The target is a 4'-phosphopantetheinyl transferase superfamily protein from a Clostridiaceae bacterium.

Target sequence: MISIETYIMDTEIISDERLYHRLLTNMPAYRQEKIRSYIFEKDRLLSLGAGALLAYSLGSRGISEHRDIQLGDNGKPYLSSRLHYNISHSGSKIVCSFSEQEVGVDLEQILPVDDSLIRQVCVASEQAHLLQLEPEAQGREFFVLWTAKESYMKLRGTGLALPPKQLELIFGDPLRIRDAGTSSNVQFRRYPLENYCLTVCSEHADFADSLISIDNPDELKAIFS

Starting binder sequence: MKKDKKKFNLEAILYRLMKIELKFSRSKEDPKETVERFDFEAEELIEEAKRRGAPKSIIREAKKIARELKKELKEKLGLD

The two are predicted to dock like this:
């Protein structure tokens, strides 16, 4: 059984103009169109970074988007393998998680939150936990909750159908979640990052012990074949 | 039987729009650019809902909520 692996990259490593353009021309057509649709360079850089990290991660498994992507009847791309992946980005960071099982990932930069957002997103038990905390801890714990719920919704593929208040996070180590009052067997893994919350979830808790960090632009040369 | 025909929930879409507003309400970058980036991300979310087949009534309400959140964002950033 292959562990659930999570790759991380900072957009800074693709900020060099020559590398940027080389990566862009190597992206599949659907990704190039997505990148071009953004008005702002920050958003283009994040989208290219997501594509690069995905290409790198797939390549480490012998999968090529150009070769192994299939087109459905309507022209939409998909992978034919039993490989599942999920991507998230926040601030300047991008993550991609891979599993032979369903997987969800969410990455969020920790920011101050106000009581109105907590009341809007959280059920009563969660509000009671959060609102008693000092403001700095409140912000951190809110994003623990937020990334856990978001990763769960991504795992289920229900992000446009499932209201956050249907979910109740049980704070602790390990985190647990109830869905419409029913305990879920979804497992969570958090990875420590300065100023970020990163949460990965799956029904099968075989999470890799550490992130696979892409720290050097030269590592991305593997994408070029 | 395929499982990709999930129903849509306006509250779920609302929370995602609020997440976008939260991200930008705390930005220290140029306020006008920040509002334009909010617009872009909110529109992307709504377009994804359209692509997944969300009913027109949900899309209409999501657009209304996005406009309301944009107004709130402008106020938080000191714009008119």
């Amino acid at each position: 059984m292959i562990s659930i692996e999570t790759y991380i990259m900072d957009t800074e490593i693709i900020s060099d103009e020559r590398l940027y353009h080389r990566l862009l021309t190597n992206m599949p057509a659907y990704r190039q169109e997505k990148i071009r649709s953004y008005i702002f360079e920050k958003d283009r850089l994040l989208s290219l970074g997501a594509g690069a990290l995905l290409a790198y991660s797939l390549g480490s498994r012998g999968i090529s988007e150009h070769r192994d992507i299939q087109l459905g009847d309507n022209g939409k791309p998909y992978l034919s393998s039993r490989l599942h992946y999920n991507i998230s980005h926040s601030g300047s960071k991008i993550v991609c998680s891979f599993s032979e099982q369903e997987v969800g990932v969410d990455l969020e930069q920790i920011l101050p939150v106000d009581d109105s957002l907590i009341r809007q997103v959280c059920v009563a038990s969660e509000q009671a936990h959060l609102l008693q905390l000092e403001p700095e801890a409140q912000g951190r714990e809110f994003f623990v909750l937020w990334t856990a719920k978001e990763s769960y919704m991504k795992l289920r593929g229900t992000g446009l159908a499932l209201p956050p208040k249907q979910l109740e996070l049980i704070f602790g180590d390990p985190l647990r979640i109830r869905d419409a009052g029913t305990s879920s067997n979804v497992q969570f893994r958090r990875y420590p990052l300065e100023n970020y919350c990163l949460t990965v979830c799956s029904e099968h808790a075989d999470f890799a012990d550490s992130l696979i960090s892409i720290d050097n632009p030269d590592e991305l040369k593997a994408i070029f074949s | 039987m395929k499982k990709d025909k999930k129903k849509f929930n306006l509250e779920a879409i609302l929370y995602r729009l609020m997440k976008i507003e939260l991200k930008f309400s705390r930005s220290k970058e140029d306020p006008k650019e920040t509002v334009e980036r909010f617009d872009f991300e909110a529109e992307e979310l709504i377009e994804e809902a359209k692509r997944r087949g969300a009913p027109k009534s949900i899309i209409r309400e999501a657009k209304k909520i996005a406009r309301e959140l944009k107004k709130e964002l402008k106020e938080k950033l000191g714009l008119d």

All structures here are predicted, and every verdict on binding comes from scoring their interfaces, with nothing measured.

We begin with F8P. The binder's F8 sits in the loop before helix 1, resting against L160 of the target. The mutant is a better predicted binder, so we keep it. Proline still meets L160, while binder E11 gains target P164 and K165, and binder R16 lets go of target G159. Proline restricts the backbone, so it may help by steadying the loop.

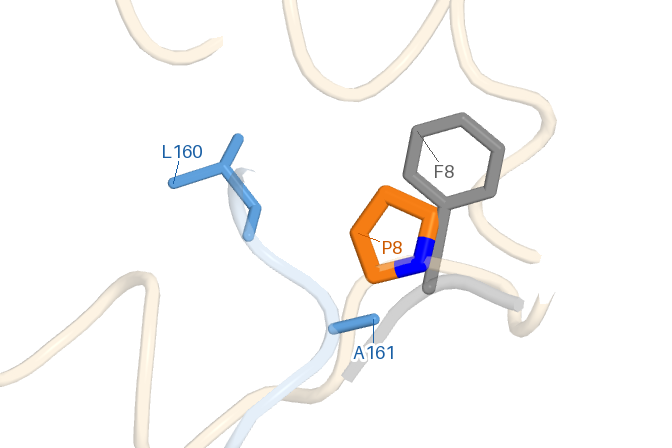
F8P beside target L160 and A161, with the old side chain in gray, the new one in orange and the target's residues in blue. Only one of the repeated predictions is pictured each time, with dashes for its possible hydrogen bonds; only those that persist from model to model count as bonds in the text.

Next comes M18G, in helix 1, where methionine lies against target L117, Q120 and V121. This scores below the best design so far. Glycine makes no lasting contact with the target. The lost packing may matter, but glycine also tends to destabilize helices, which could equally be the cause.

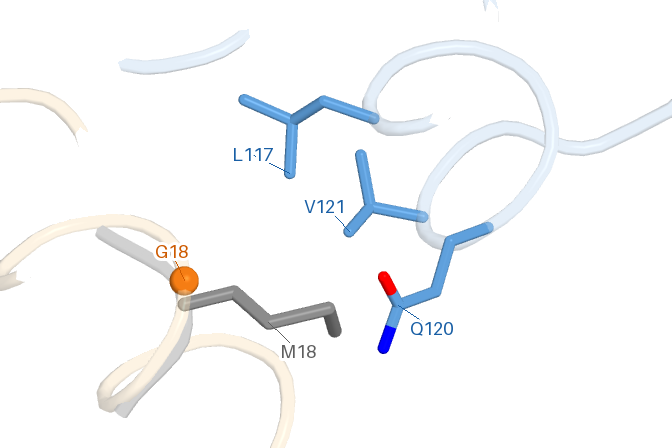
M18G with target L117, Q120 and V121.

Now take K7V/N9M/E48Y. In the binder's loop, K7 grazes target A161, and N9 forms a backbone-to-backbone hydrogen bond with target L160 while touching A161 and P163. Binder E48, in helix 2, just reaches L160. The calculation disfavors this mutant. V7 has no steady partner, and although M9 and Y48 both pack against L160, the backbone bond is gone. Perhaps hydrophobic contact cannot replace that bond, though we can't separate the three edits.

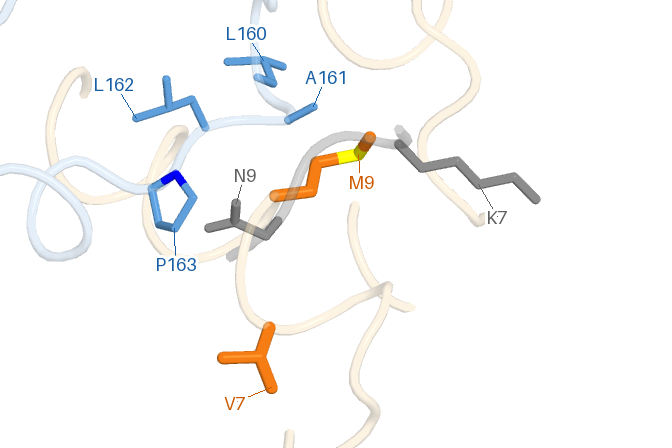
N9M and K7V along target residues L160 to P163.

What about E11D/L22I/F40Y? In helix 1, E11 touches target P163, P164 and K165, and L22 sits among target L111, L117 and F143. The binder's F40, in helix 2, meets target Y38. The score is about the same, and we carry nothing forward. D11 keeps only P163, I22 keeps only L117, and Y40 moves to target I39. A new hydrogen bond from binder Y15 to target W146 may offset the losses.

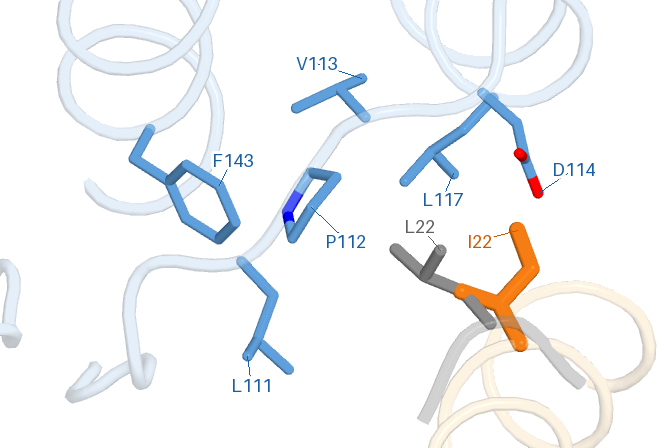
L22I among target L111, L117, F143 and their neighbors.

A12H/R16W changes two helix 1 residues that lean on target L160; R16 also forms a salt bridge with target E150. This mutant is a far poorer predicted binder. H12 hydrogen-bonds to the target backbone at L160 and A161, and W16 covers target M153, G159 and L160. But the binder shifts, and its N9 loses the backbone bond. It seems that the two bulky rings cannot both fit the original arrangement.

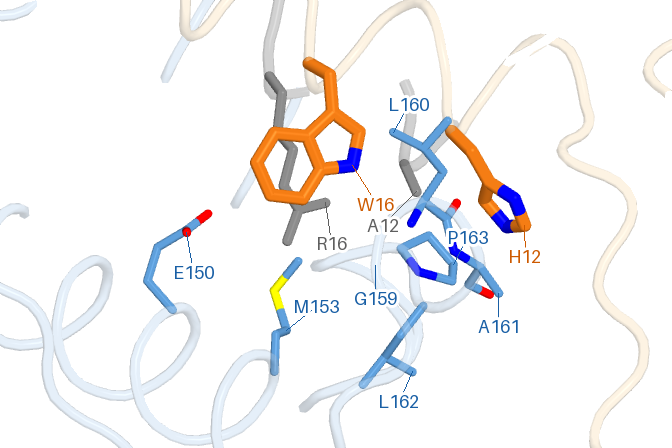
R16W and A12H near target E150, M153 and the G159 to P163 loop.

In helix 2, E33Y replaces a glutamate lying against the target's F40. The calculation has no real preference, so E33 stays. Tyrosine meets the same phenylalanine and finds no other partner, which suggests that an aromatic ring adds little here.

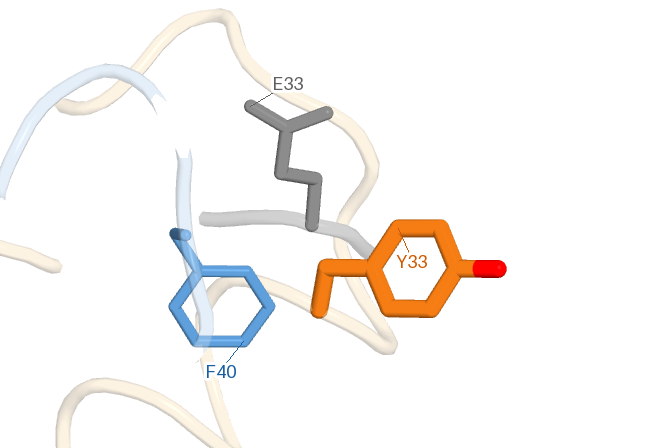
E33Y beside target F40.

Consider N9V/L22Y/E48V. Binder N9 holds the backbone bond to target L160, binder E48 brushes that leucine, and binder L22 contacts target L111, L117 and F143. The result scores far below the best design so far. Y22 hydrogen-bonds to the target backbone at P112 and V113 but leaves F143. V9 and V48 only skim L160, and the binder's P8 comes off it. A loosened loop is a plausible cause, though the tyrosine's polar hydroxyl could contribute.

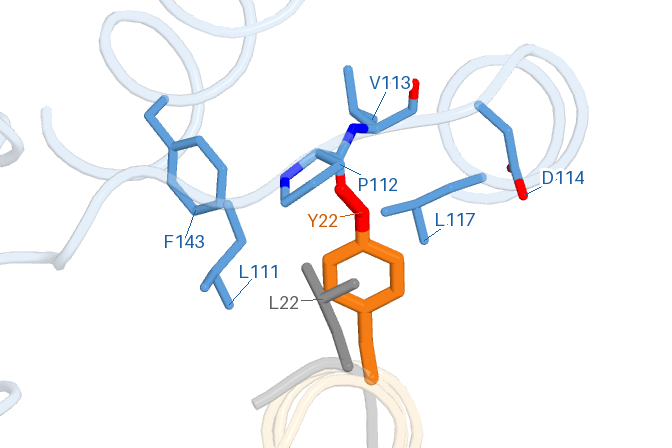
L22Y with target L111 to D114, L117 and F143.

Our next mutant is P8K/E11I/R52Y. P8 rests on target L160, E11 lies along target P163 to K165, and R52, in helix 2, grazes target G159. By the score, it is greatly inferior. K8 moves to P163, I11 hardly reaches that proline, and Y52 brushes target N74 and G157. Binder N9 loses its backbone bond without being edited, so changes nearby may be enough to unseat the loop.

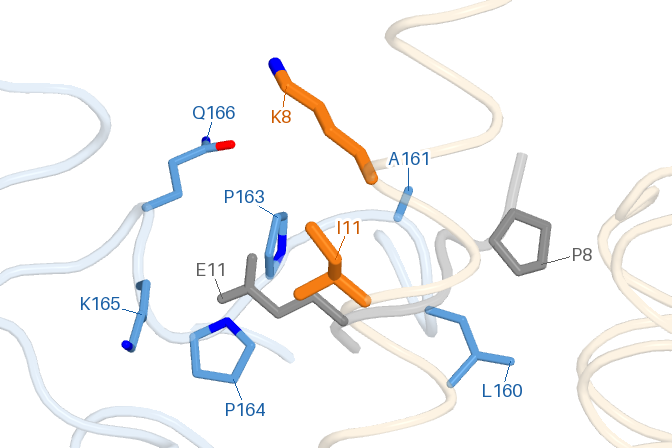
E11I and P8K with target L160, A161 and P163 to Q166.

Then we have P8L/R26H/E33Q. P8 contacts target L160, and E33 contacts target F40. R26, in helix 1, packs against target L111 and P112 and hydrogen-bonds to the P112 backbone. The score hardly moves, and the edits are left behind. Each replacement keeps its predecessor's contacts, which probably explains the tie.

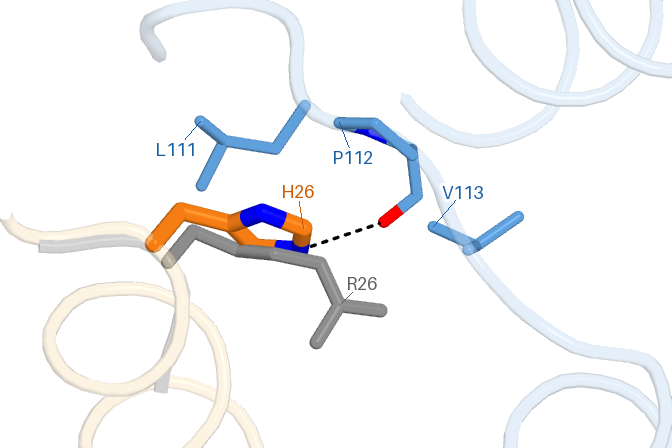
R26H beside target L111, P112 and V113.

R26H/F40I edits that same arginine, next to target L111 and P112, along with the binder phenylalanine that touches target Y38. The calculation favors this mutant, and both edits join F8P in the best design so far. H26 keeps the packing without the hydrogen bond, while I40 settles against target I39 and F40. Since R26H also appears in a tie, the isoleucine's fit to this hydrophobic pair is a tempting explanation, but neither edit is tested alone.

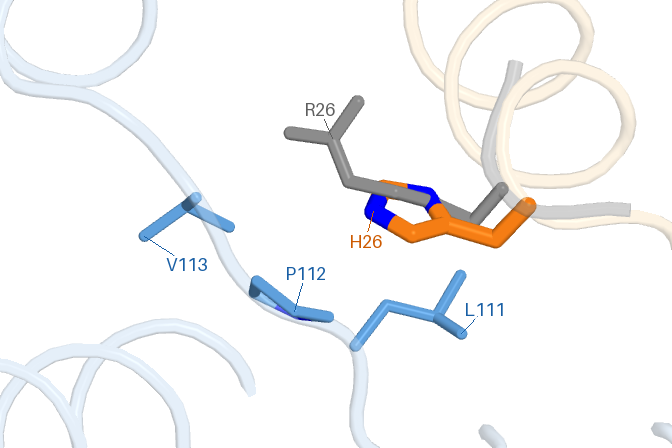
R26H in this mutant, with target L111, P112 and V113.

On that background comes K3P/M18A/E29D. K3, in the opening loop, has no steady partner; M18 touches target L117, Q120 and V121; and E29, between the helices, forms a salt bridge with target K42. The mutant scores about level and is not kept. P3 stays free, D29 preserves the bridge, and A18 only grazes L117 and Q120. So methionine's packing looks dispensable, and glycine's earlier cost more likely reflects its effect on the helix.

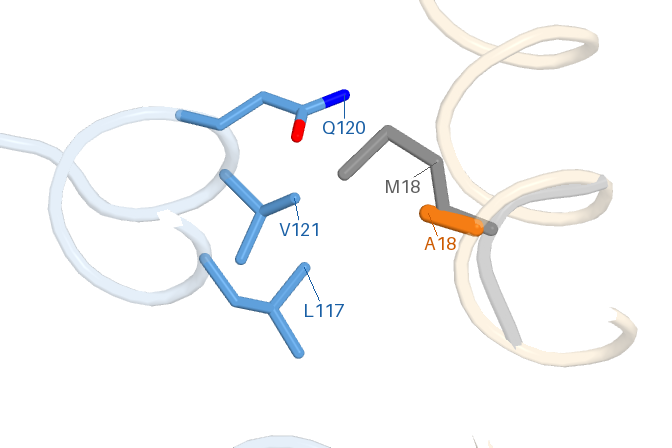
M18A with target L117, Q120 and V121.

Let's turn to K6R/Y15D/R16S. Loop residue K6 brushes target A161. In helix 1, Y15 nestles against target V121, W146 and P164, and R16 engages target E150 and L160. This one is strongly disfavored by the calculation. The binder shifts, with R6 pairing with target D179, S16 bonding to the backbone of target G159, and D15 retaining only P164. Putting a small charged group where a ring met a hydrophobic surface is probably costly, although R16's salt bridge goes too.

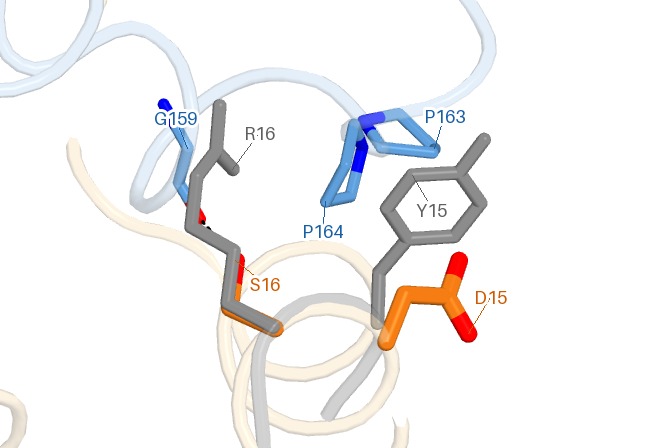
Y15D and R16S near target G159, P163 and P164, with the old binder laid onto the new pose.

With K3F/R16I/E29D, we edit the unengaged K3 and two salt-bridging residues, R16 at target E150 and E29 at target K42. Predicted binding is essentially unchanged, so the best design so far stands. F3 finds no partner, D29 keeps its bridge, and I16 makes only glancing contact with target E150 and L160. The R16 bridge therefore seems optional, which points suspicion toward Y15D in the previous mutant.

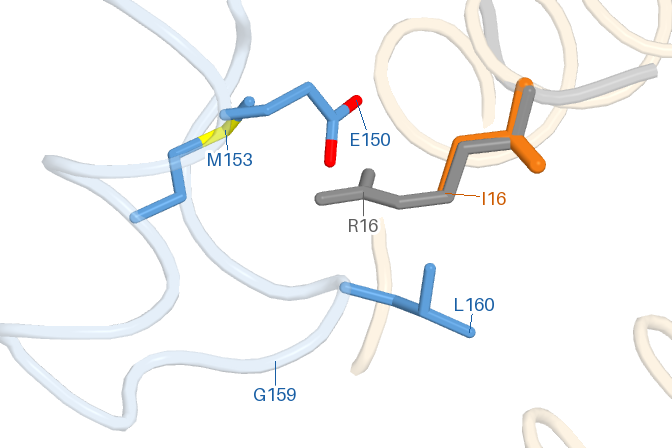
R16I with target E150, M153, G159 and L160.

Now N9E/A12Y. N9 has its backbone bond to target L160 and touches target P163, while A12 tucks against L160. We get a poorer predicted binder. Both new residues contact L160, and Y12 reaches target M153, but the backbone bond disappears, and binder P8, R16 and L45 all lose L160. A large side chain at position 12 may crowd the others away, or the loop may need its asparagine.

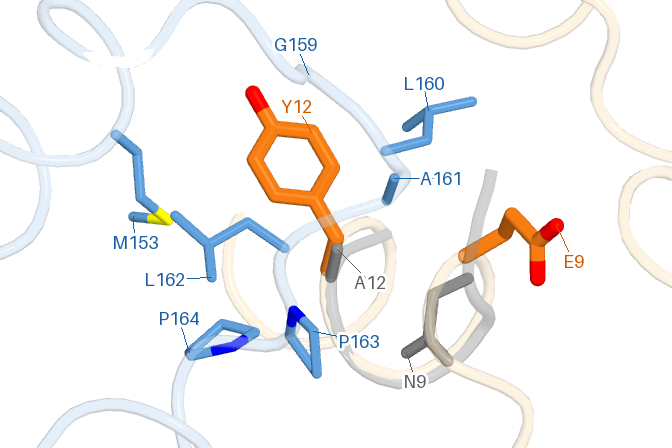
A12Y and N9E with target M153 and G159 to P164.

In K7M/I40M, the old lysine grazes target A161 and the isoleucine lies on target I39 and F40. The two designs score much alike, and we keep the existing one. M7 still just reaches A161, while M40 holds both partners and adds target Y38. Apparently either aliphatic side chain suits this patch.

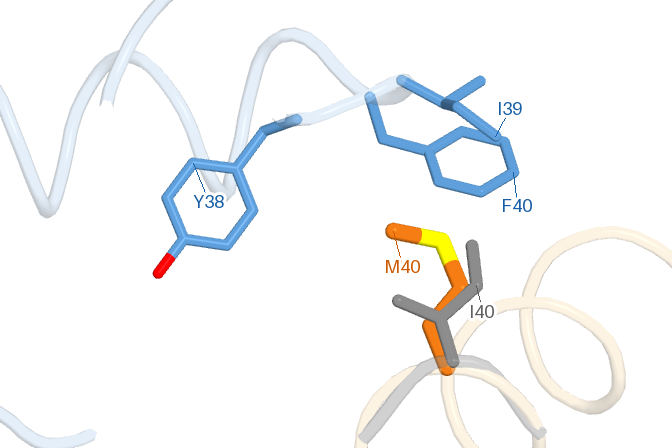
I40M against target Y38, I39 and F40.

K3E/E36V/E44L takes the free K3 and two helix 2 glutamates, E36 on target F40 and E44 at the edge of target Y38. It is neither favored nor disfavored, and is set aside. E3 skims target R156 and T158, V36 stays on target F40, and L44 has no stable contact. These positions seem to be peripheral.

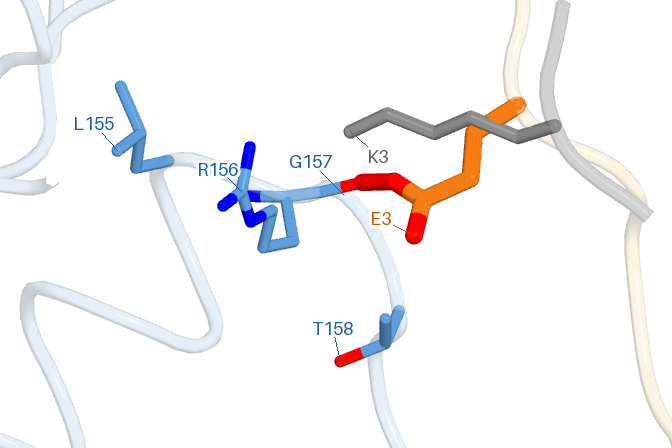
K3E near target L155 to T158.

L22A changes the helix 1 leucine that now contacts target L117 and F143. The mutant is inferior by the score. Alanine scarcely reaches L117 and loses F143. Because this is a single edit, and alanine is comfortable in a helix, the likely cost is hydrophobic space left unfilled.

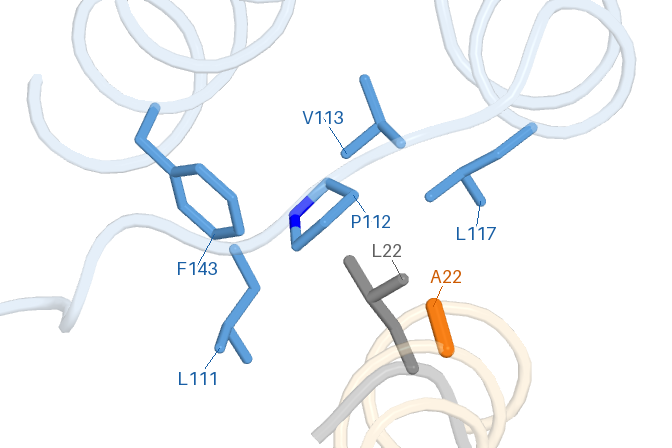
L22A with target L111 to V113, L117 and F143.

Now consider E21R/L22F/R52Y. L22 touches target L117 and F143, while E21 in helix 1 and R52 in helix 2 have no steady partners. This scores above the best design so far and replaces it. R21 forms a salt bridge with target D114, F22 spreads across target L111, V113, L117, F143 and W146, and Y52 meets target N74, although binder E11 releases target P164 and K165. Fuller hydrophobic packing and a complementary charge are both plausible reasons, but we can't credit any one edit.

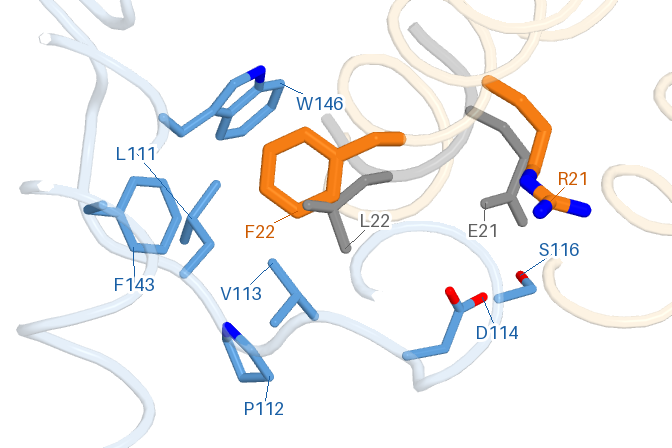
L22F and E21R with target L111 to D114, S116, F143 and W146.

That makes F8P/E21R/L22F/R26H/F40I/R52Y the best design overall. It is a far better predicted binder than the start, and its interface is modelled with confidence.

Final binder sequence: MKKDKKKPNLEAILYRLMKIRFKFSHSKEDPKETVERFDIEAEELIEEAKRYGAPKSIIREAKKIARELKKELKEKLGLD

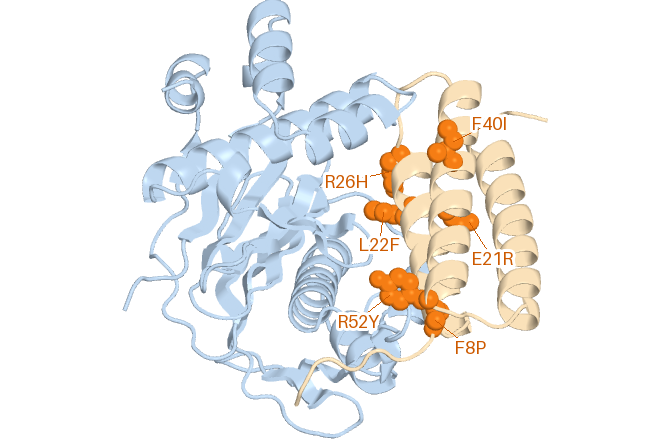
The final complex, with the target in pale blue, the binder in pale orange and the side chains that differ from the start as orange spheres.

So what does this target want? The predictions favor a binder whose opening loop lies closely against target L160, with proline at position 8, asparagine at 9 and a small alanine at 12. Every mutant that loses the backbone bond from binder position 9 scores lower, though each carries several edits.

Along helix 1, they favor aromatic rings on hydrophobic surfaces: Y15 against target V121, W146 and P164, and F22 among target L111, L117 and F143. Positive charges flank these in the best design, with binder K19 pairing with target E108 and E150, and binder R21 with target D114. K19 is never varied, and the bridge from binder R16 appears replaceable. On helix 2, isoleucine or methionine at position 40 suits the patch around the target's F40, while binder positions 33, 36 and 44 tolerate the changes tried.

The calculations disfavor glycine at binder position 18 and alanine at 22. With less certainty, because those edits come in groups, they also argue against bulk at 12, aspartate at 15 and replacing N9. New contacts alone are a poor guide, since several mutants gain them while disturbing the loop at target L160 and are poorer predicted binders.